Antibody Fv variants against a Corallococcus L7/L12 domain protein

The target was the ribosomal protein L7/L12 C-terminal domain-containing protein from Corallococcus.

Target sequence: MDFSKKAVDVLSELRGRGLTVEQALNEMRGMKLGLINVVKALRAVEGMGLRDAVDLMDSRGDSKEF

Starting Fv, numbered sequentially along each chain: VH: EVKLVESGGGLVKPGGSLKLSCAASGFTFSDYEMSWVRQTPEKRLEWVVSIDKHGFIFYLDSVKGRFTVSRDNARNILYLQMTSLRSEDTAMYFCARGKRLGGRYSYIMDVWGAGTSVTVSS VL: DVLMTQTPLSLPVSLGDQASISCRSSQTLVNRGGDTLLDWFLQKPGQSPKLLIYKVSNRFSGVPDRFSGSGSGTDFTLKISRVEAEDLGVYYCFQRRGDDHTFGGGTKLEIK

The two are predicted to dock like this:
């Protein structure tokens, strides 16, 4: 299974349904997609720079739940 | 008590390679962002690369594809593998620790080593 | 790339003078969370750089209160209220907003 593609697809779908980035990330916790793949998804879907995406995940305090 | 000791510098010809090491002690190495910063003969400081605690890596554009940072969390060592060296890479190379100060977005280079010298010359 | 411009390049002073060093960035240093990611370092002769000020105005541990930082967005200032001999050296501003991290060109504080 390609978790990189799955993370992009899930984030894109949740954002398309009107969830904020934070709400979408809350839904993605526990899906075991991997922190690296969630960061890649933030970059692909939200256009974030790498440092901004990493800092967002660090600021949440729940990085290990992904 | 926090210490960073760089080694591996030397004289190398253009196109050559060197691997720098930074031995760290006095803190939980795996919890910190680590960086390489260089100082040119003209005394300009240039940030070169950072590697965070998760393994995300941020390179200065001019070294991408030529330099590779890595960390050995078991041995508390930061590495910089340099290849395709150019005269403009001549500098003192410092290792620096990124400490989290004042909350989020706060990995600040609070401790620096003494540096190791790299000279790229014909 | 974010360009960091320091002025002056050299700042001759007498001991006891006030000193003021300017740093300007080509882009805002405020991130998504509202933090301004601008630090100041001092490199004394023969030493590696040492952190003085982080996030514009926060003095690092052990830094005397005669050092103060201020500014917003793209314009920043480091002030030394009464220069002492131990303050001599080269001062660098540093931005770490985003994926590019850049230093200013340095300001040499030296005795007249």

All structures and outcomes described here were predicted by a model, and none was measured experimentally.

1. With alanine in place of heavy Asp52, in CDR-H2, predicted affinity fell below that of the starting design. The aspartate had lain near the like-charged target Asp58, yet removing it left no reliably modelled complex. It may have had a structural role that outweighed the repulsion.

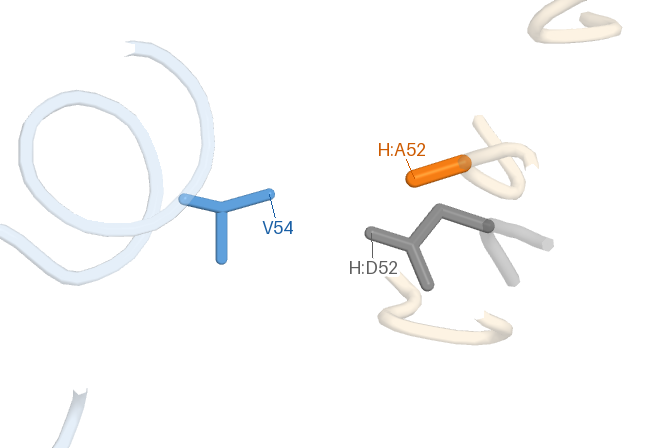
Alanine (orange, new) in place of heavy Asp52 (gray, old), with target Val54 (blue). Each close-up shows one of several predicted models, with close polar atoms joined by dashes; the text goes by what most predictions agree on, which may be fewer bonds.

2. Valine in place of light Arg32 (CDR-L1) and leucine in place of light Gly98 (CDR-L3) together weakened the modelled interaction. The arginine had rested against target Met48, and the glycine had grazed target Arg51. The binder's placement became uncertain, and neither mutation could be blamed separately.

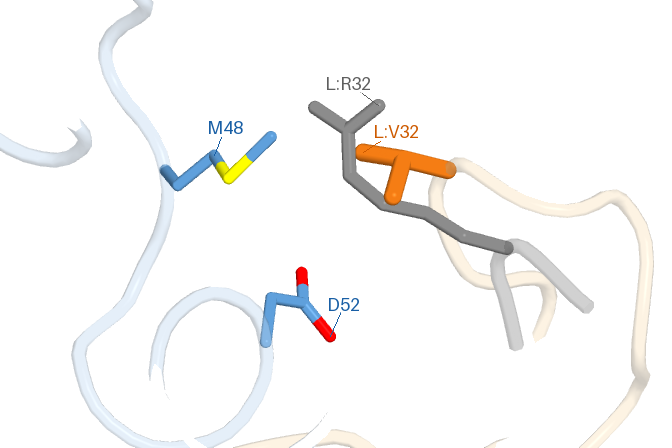
Valine in place of light Arg32, with target Met48 and Asp52.

3. Aspartate in place of heavy Tyr105, in CDR-H3, raised predicted affinity, and this variant became the running best. The tyrosine had packed against target Asp55, which the aspartate only brushed. Reduced packing and a new acid beside an acid did not explain the gain.

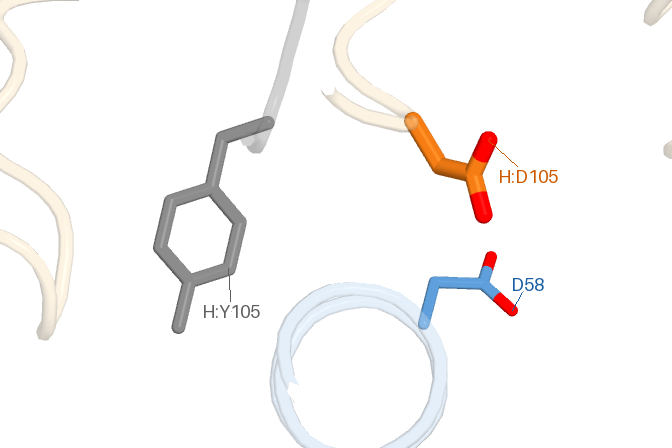
Aspartate in place of heavy Tyr105, with target Asp58 and the old binder superimposed on the new pose.

4. Tryptophan in place of heavy Tyr107, in CDR-H3, left computed binding about level and was not kept. The tyrosine had skimmed target Arg51 and Asp58. The larger ring packed against that arginine, a pairing that is often favorable but brought no evident benefit here.

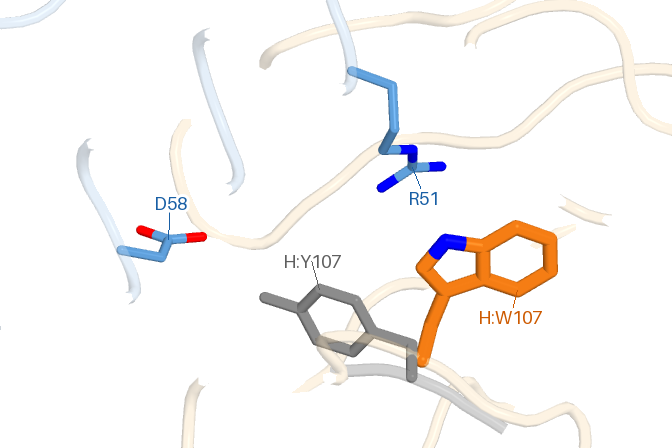
Tryptophan in place of heavy Tyr107, with target Arg51 and Asp58.

5. Asparagine in place of heavy Asp52, combined with aspartate in place of light Gly98, was predicted to be harmful. The asparagine removed the like-charge pairing with target Asp58 and lightly touched target Val54, while the new aspartate found no stable partner. Elsewhere, heavy Phe58 gained packing against target Val54, but light Asp99 lost its packing against target Leu50, and heavy Asp105 pressed against the like-charged target Asp55.

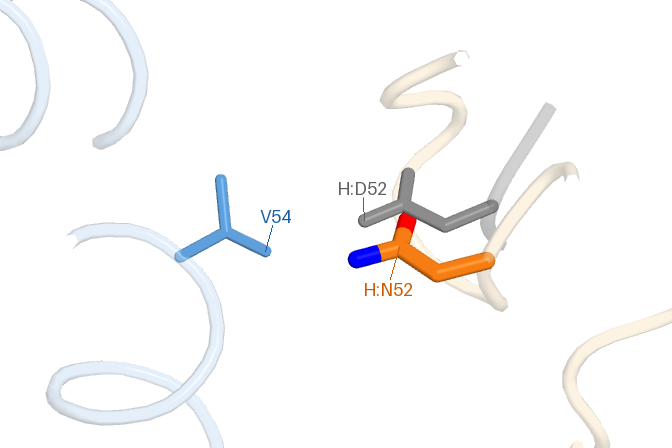
Asparagine in place of heavy Asp52, with target Val54.

6. With tyrosine in place of heavy Phe56, in CDR-H2, predicted affinity fell sharply. The phenylalanine had covered a hydrophobic patch formed by target Leu35, Ile36, Val39, Leu50 and Val54, and the variant could not be placed with confidence. Tyrosine adds only a hydroxyl, so the patch probably lacked the room or the hydrogen-bond partner for one.

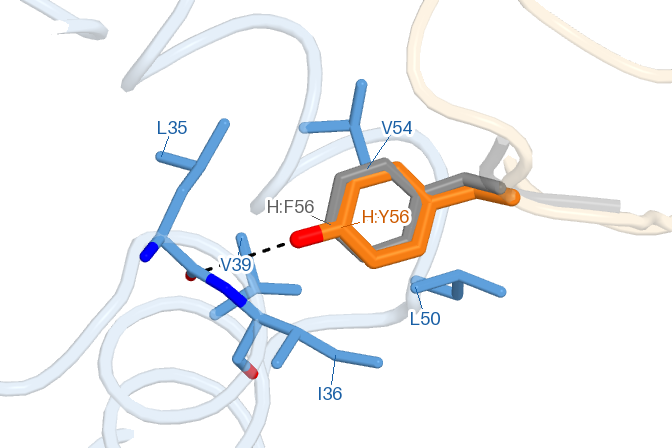
Tyrosine in place of heavy Phe56, with target Leu35, Ile36, Val39, Leu50 and Val54.

7. Aspartate in place of light Gly98 and leucine in place of light His101, both in CDR-L3, brought computed binding down. Both positions stayed in marginal contact with target Arg51, and heavy Arg100 gained a salt bridge to target Asp55. These contacts did not account for the loss.

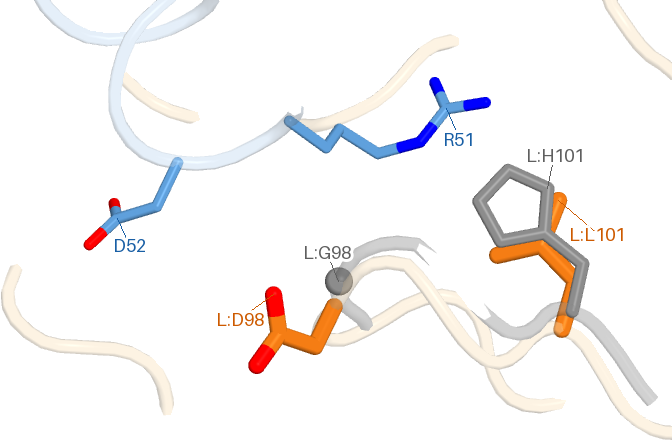
Leucine in place of light His101 and aspartate in place of light Gly98, with target Arg51 and Asp52.

8. With lysine in place of heavy His54 (CDR-H2) and aspartate in place of light Gly98, the modelled interaction got much weaker. The histidine had packed against target Leu35 and hydrogen-bonded to target Asp58, while the glycine had lain at the edge of target Arg51. No dependable structure emerged to show what the replacements did.

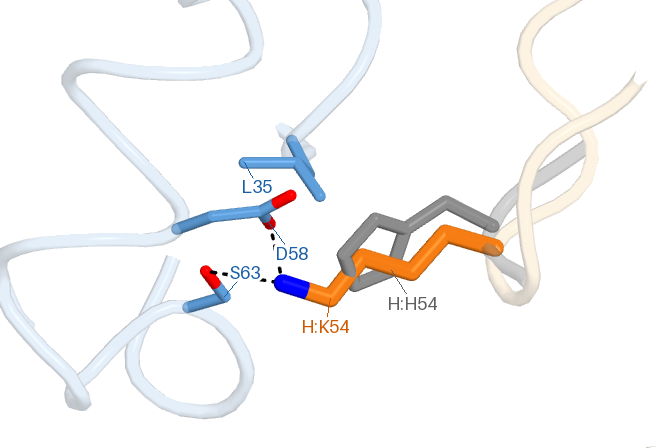
Lysine in place of heavy His54, with target Leu35, Asp58 and Ser63.

9. Arginine in place of heavy Tyr107, together with glutamate in place of light Asp99 (CDR-L3), lowered predicted affinity. The arginine formed a salt bridge to target Asp55 but also approached the positive target Arg51. Light Asp99 had hydrogen-bonded to the backbone of target Leu50 and Arg51 and packed against that leucine, whereas the longer glutamate kept only the bond to the leucine. Either the repulsion or the poorer fit could have been responsible.

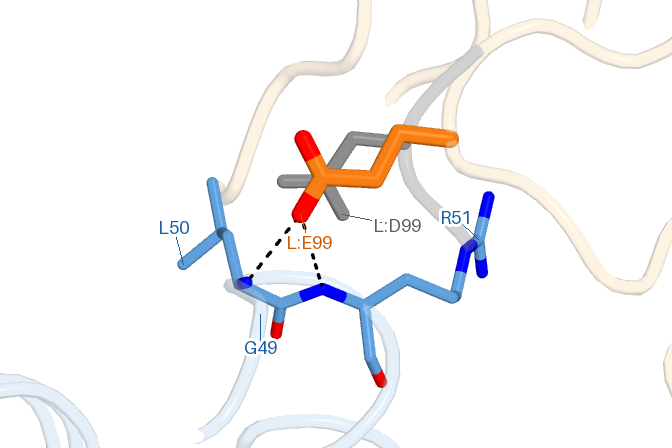
Glutamate in place of light Asp99, with target Gly49, Leu50 and Arg51.

10. Arginine in place of heavy Glu33, in CDR-H1, was predicted to be very harmful. The glutamate had formed a salt bridge with target Arg51, and the variant had no well-defined binding mode. Reversing the charge probably turned an attraction into a repulsion.

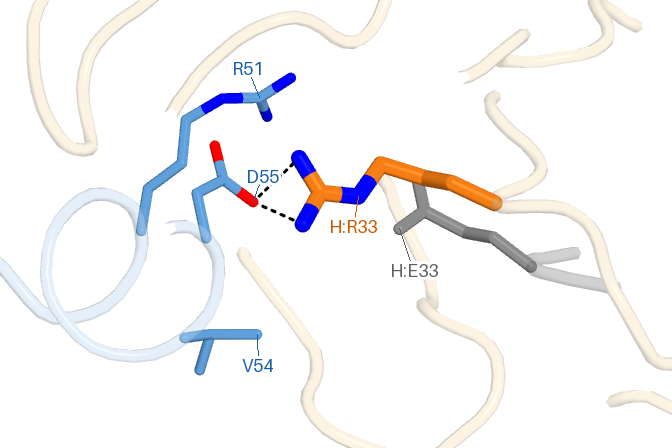
Arginine in place of heavy Glu33, with target Arg51, Val54 and Asp55.

11. With lysine in place of heavy His54 as the sole mutation, computed binding went down. The complex was again uncertain, and a flexible lysine may have substituted poorly for the ring at target Leu35 and Asp58 in this background. The loss was smaller than in variant 8, suggesting that light Asp98 had added to the harm there.

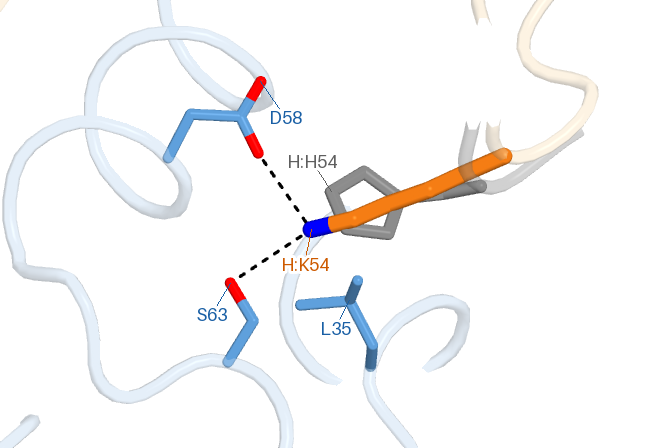
Lysine in place of heavy His54, with target Leu35, Asp58 and Ser63.

12. Glycine in place of light Asp35 (CDR-L1) and leucine in place of light His101 strengthened the modelled interaction, and both joined heavy Asp105 in the running best. Light position 35 had no lasting target contact before or after, and light position 101 still only grazed target Arg51. Heavy Arg104 gained packing against target Leu56, so the benefit may have been indirect, and neither mutation could be credited alone.

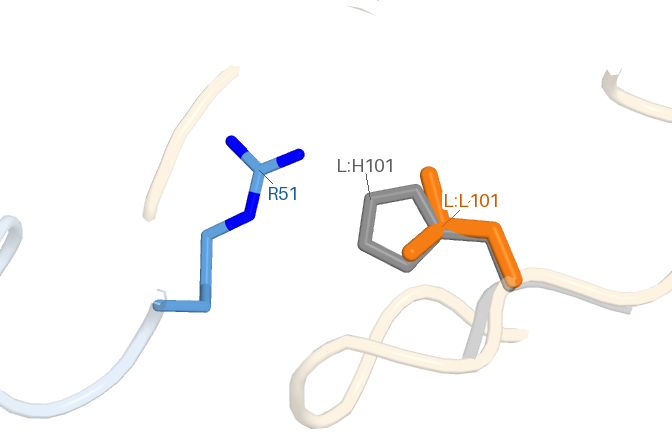
Leucine in place of light His101, with target Arg51.

13. With leucine in place of heavy Tyr107 and aspartate in place of light Gly98, predicted affinity rose, and both were carried forward. The leucine traded faint contacts with target Arg51 and Asp58 for one with target Asp55, and the aspartate, like the glycine, just reached target Arg51. Heavy Arg104 gained salt bridges to target Asp52 and Asp55. These may have outweighed two costs at target Asp52, which lost a salt bridge to light Arg32 and came close to heavy Asp105.

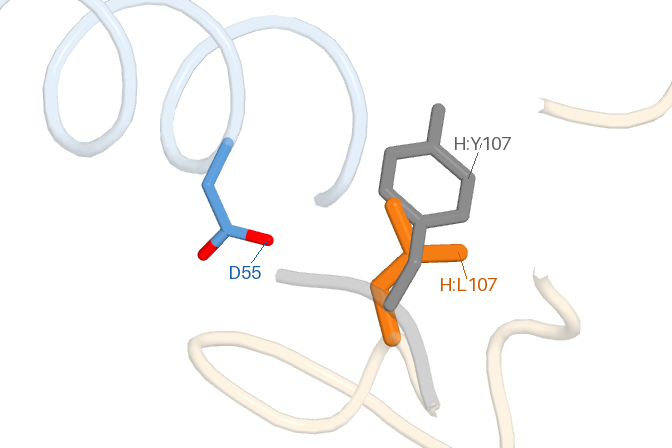
Leucine in place of heavy Tyr107, with target Asp55 and the old binder superimposed on the new pose.

14. Tyrosine in place of heavy Arg104, in CDR-H3, was predicted to be harmless but no better, so the arginine stayed. Its salt bridges to target Asp52 and Asp55 gave way to packing against both and a hydrogen bond to the former, while contact with target Leu56 persisted. The ring apparently compensated for the lost charge, although light Arg32 also lost a hydrogen bond to the backbone of target Glu46.

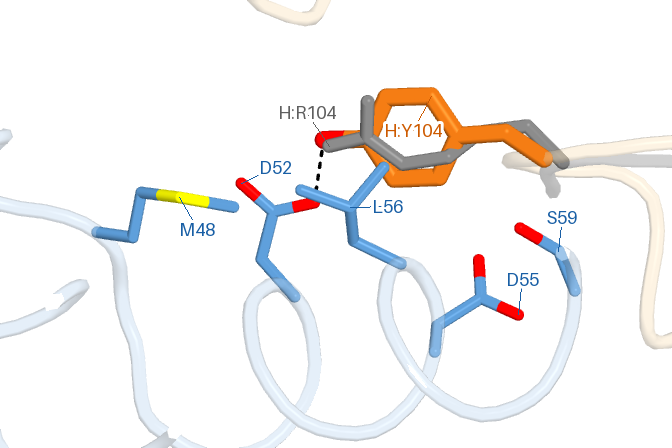
Tyrosine in place of heavy Arg104, with target Asp52, Asp55 and Leu56 among the residues drawn.

15. Asparagine in place of heavy Gly55, in CDR-H2, sent computed binding up and entered the running best. Neither residue engaged the target steadily. Heavy His54 lost its hydrogen bond to target Asp58, and heavy Arg104 its salt bridge to target Asp55, so the contacts left the gain unexplained.

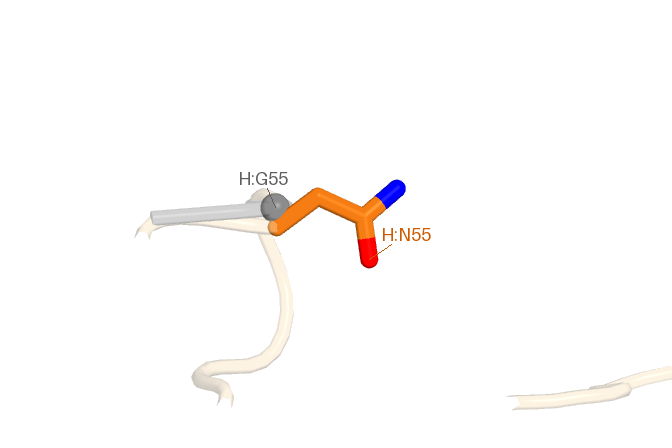
Asparagine in place of heavy Gly55, with no target residue near enough to draw.

16. With asparagine in place of heavy Asp52, now on its own, the modelled interaction got far weaker. Both side chains merely brushed target Val54, but contacts shifted elsewhere. Heavy Glu33 approached the like-charged target Asp55, and heavy His54 gained packing against target Ser63. Heavy Asp105 lost its backbone hydrogen bond to target Asp55, along with its like-charge contacts. Heavy Asp52 may therefore have helped to position the surrounding loops in this design.

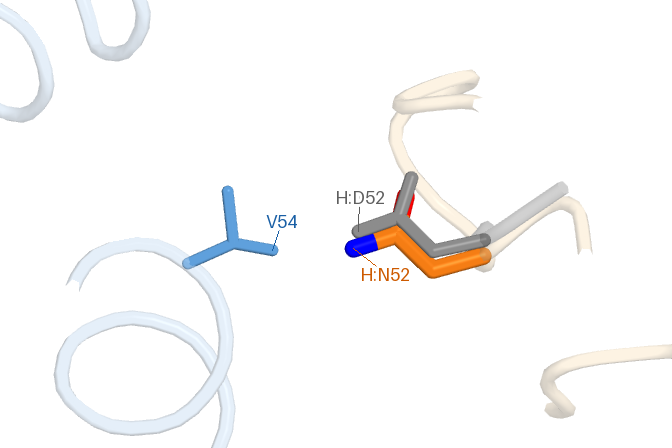
Asparagine in place of heavy Asp52, with target Val54.

17. Asparagine in place of heavy Asp52, paired with lysine in place of heavy His54, left predicted affinity about unchanged, and the running best stood. The asparagine kept the slight contact with target Val54, and the lysine packed against target Leu35 as the histidine had. The lysine thus offset the large loss in variant 16, despite its own earlier cost, for reasons the contacts did not reveal.

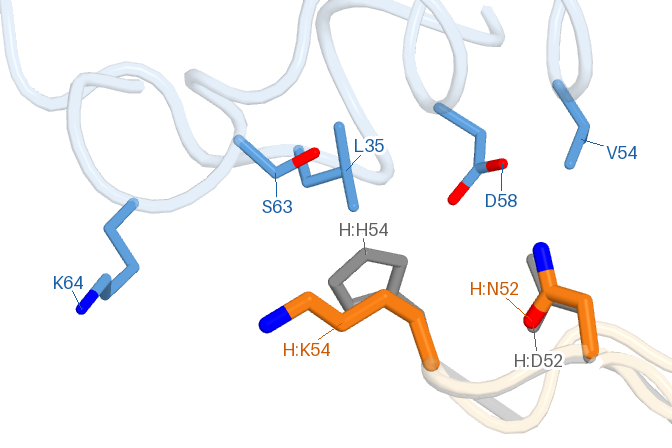
Lysine in place of heavy His54 and asparagine in place of heavy Asp52, with target Leu35, Val54, Asp58, Ser63 and Lys64.

18. With tyrosine in place of light Arg32, computed binding went down. The ring preserved packing against target Met48 but lost the arginine's salt bridge to target Glu46 and its hydrogen bond to that residue's backbone. Heavy Glu33 also lost its salt bridge to target Arg51, and light Asp99 its hold on target Leu50. Packing alone appeared insufficient at this position.

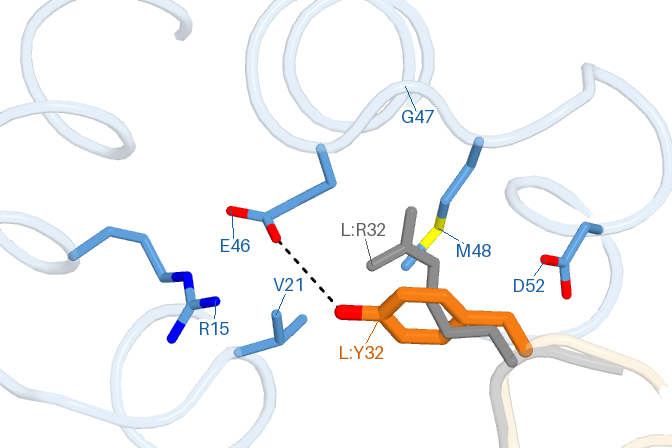
Tyrosine in place of light Arg32, with target Glu46, Gly47, Met48 and Asp52 among the residues drawn.

The best design overall was variant 15, with a confidently modelled interface and predicted binding far stronger than at the start. It carried the new residues Asn55, Asp105 and Leu107 in the heavy chain, and Gly35, Asp98 and Leu101 in the light chain.

Final sequence: VH: EVKLVESGGGLVKPGGSLKLSCAASGFTFSDYEMSWVRQTPEKRLEWVVSIDKHNFIFYLDSVKGRFTVSRDNARNILYLQMTSLRSEDTAMYFCARGKRLGGRDSLIMDVWGAGTSVTVSS VL: DVLMTQTPLSLPVSLGDQASISCRSSQTLVNRGGGTLLDWFLQKPGQSPKLLIYKVSNRFSGVPDRFSGSGSGTDFTLKISRVEAEDLGVYYCFQRRDDDLTFGGGTKLEIK

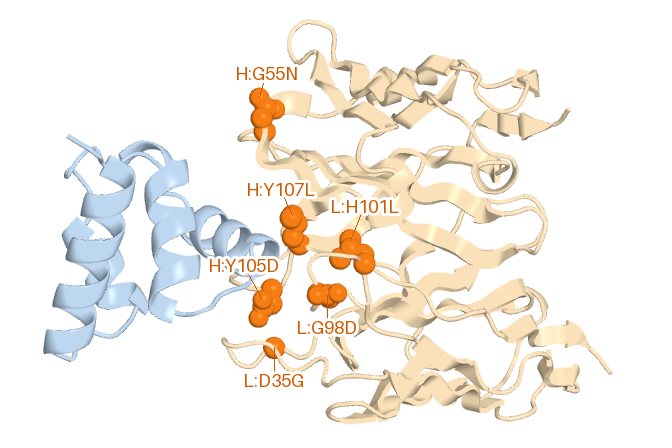
The whole final complex, with the target pale blue, the binder pale orange and side chains that differ from the start as orange spheres.

The predictions favored nonpolar rings over the target's hydrophobic patch. Heavy Phe56 lay on target Leu35, Ile36, Val39 and Val54, and heavy Phe58 on target Leu50, Arg51 and Val54, with heavy His54 alongside at target Leu35. Around target Arg51 they favored acids: heavy Glu33 for the salt bridge, and the short light Asp99 for hydrogen bonds to the backbone. Light Leu101 packed against the same arginine.

The target's acidic residues were met mainly by basic ones. Light Arg32 paired with target Glu46, heavy Lys53 with target Asp58, and heavy Arg100 with target Asp55 and Asp58. Heavy Arg104, for which tyrosine served about equally, joined light Asn31 at target Asp52. Charge matching was not the whole story, since aspartate was preferred to tyrosine at heavy position 105 despite the nearby target acids, and the other gains came from positions with little or no direct contact.

The predictions argued against a hydroxyl on heavy Phe56, a positive charge at heavy position 33, the loss of light Arg32, and the replacements tried singly at heavy Asp52 or His54. Effects at those last two positions depended on the accompanying mutations, so they were best judged in combination.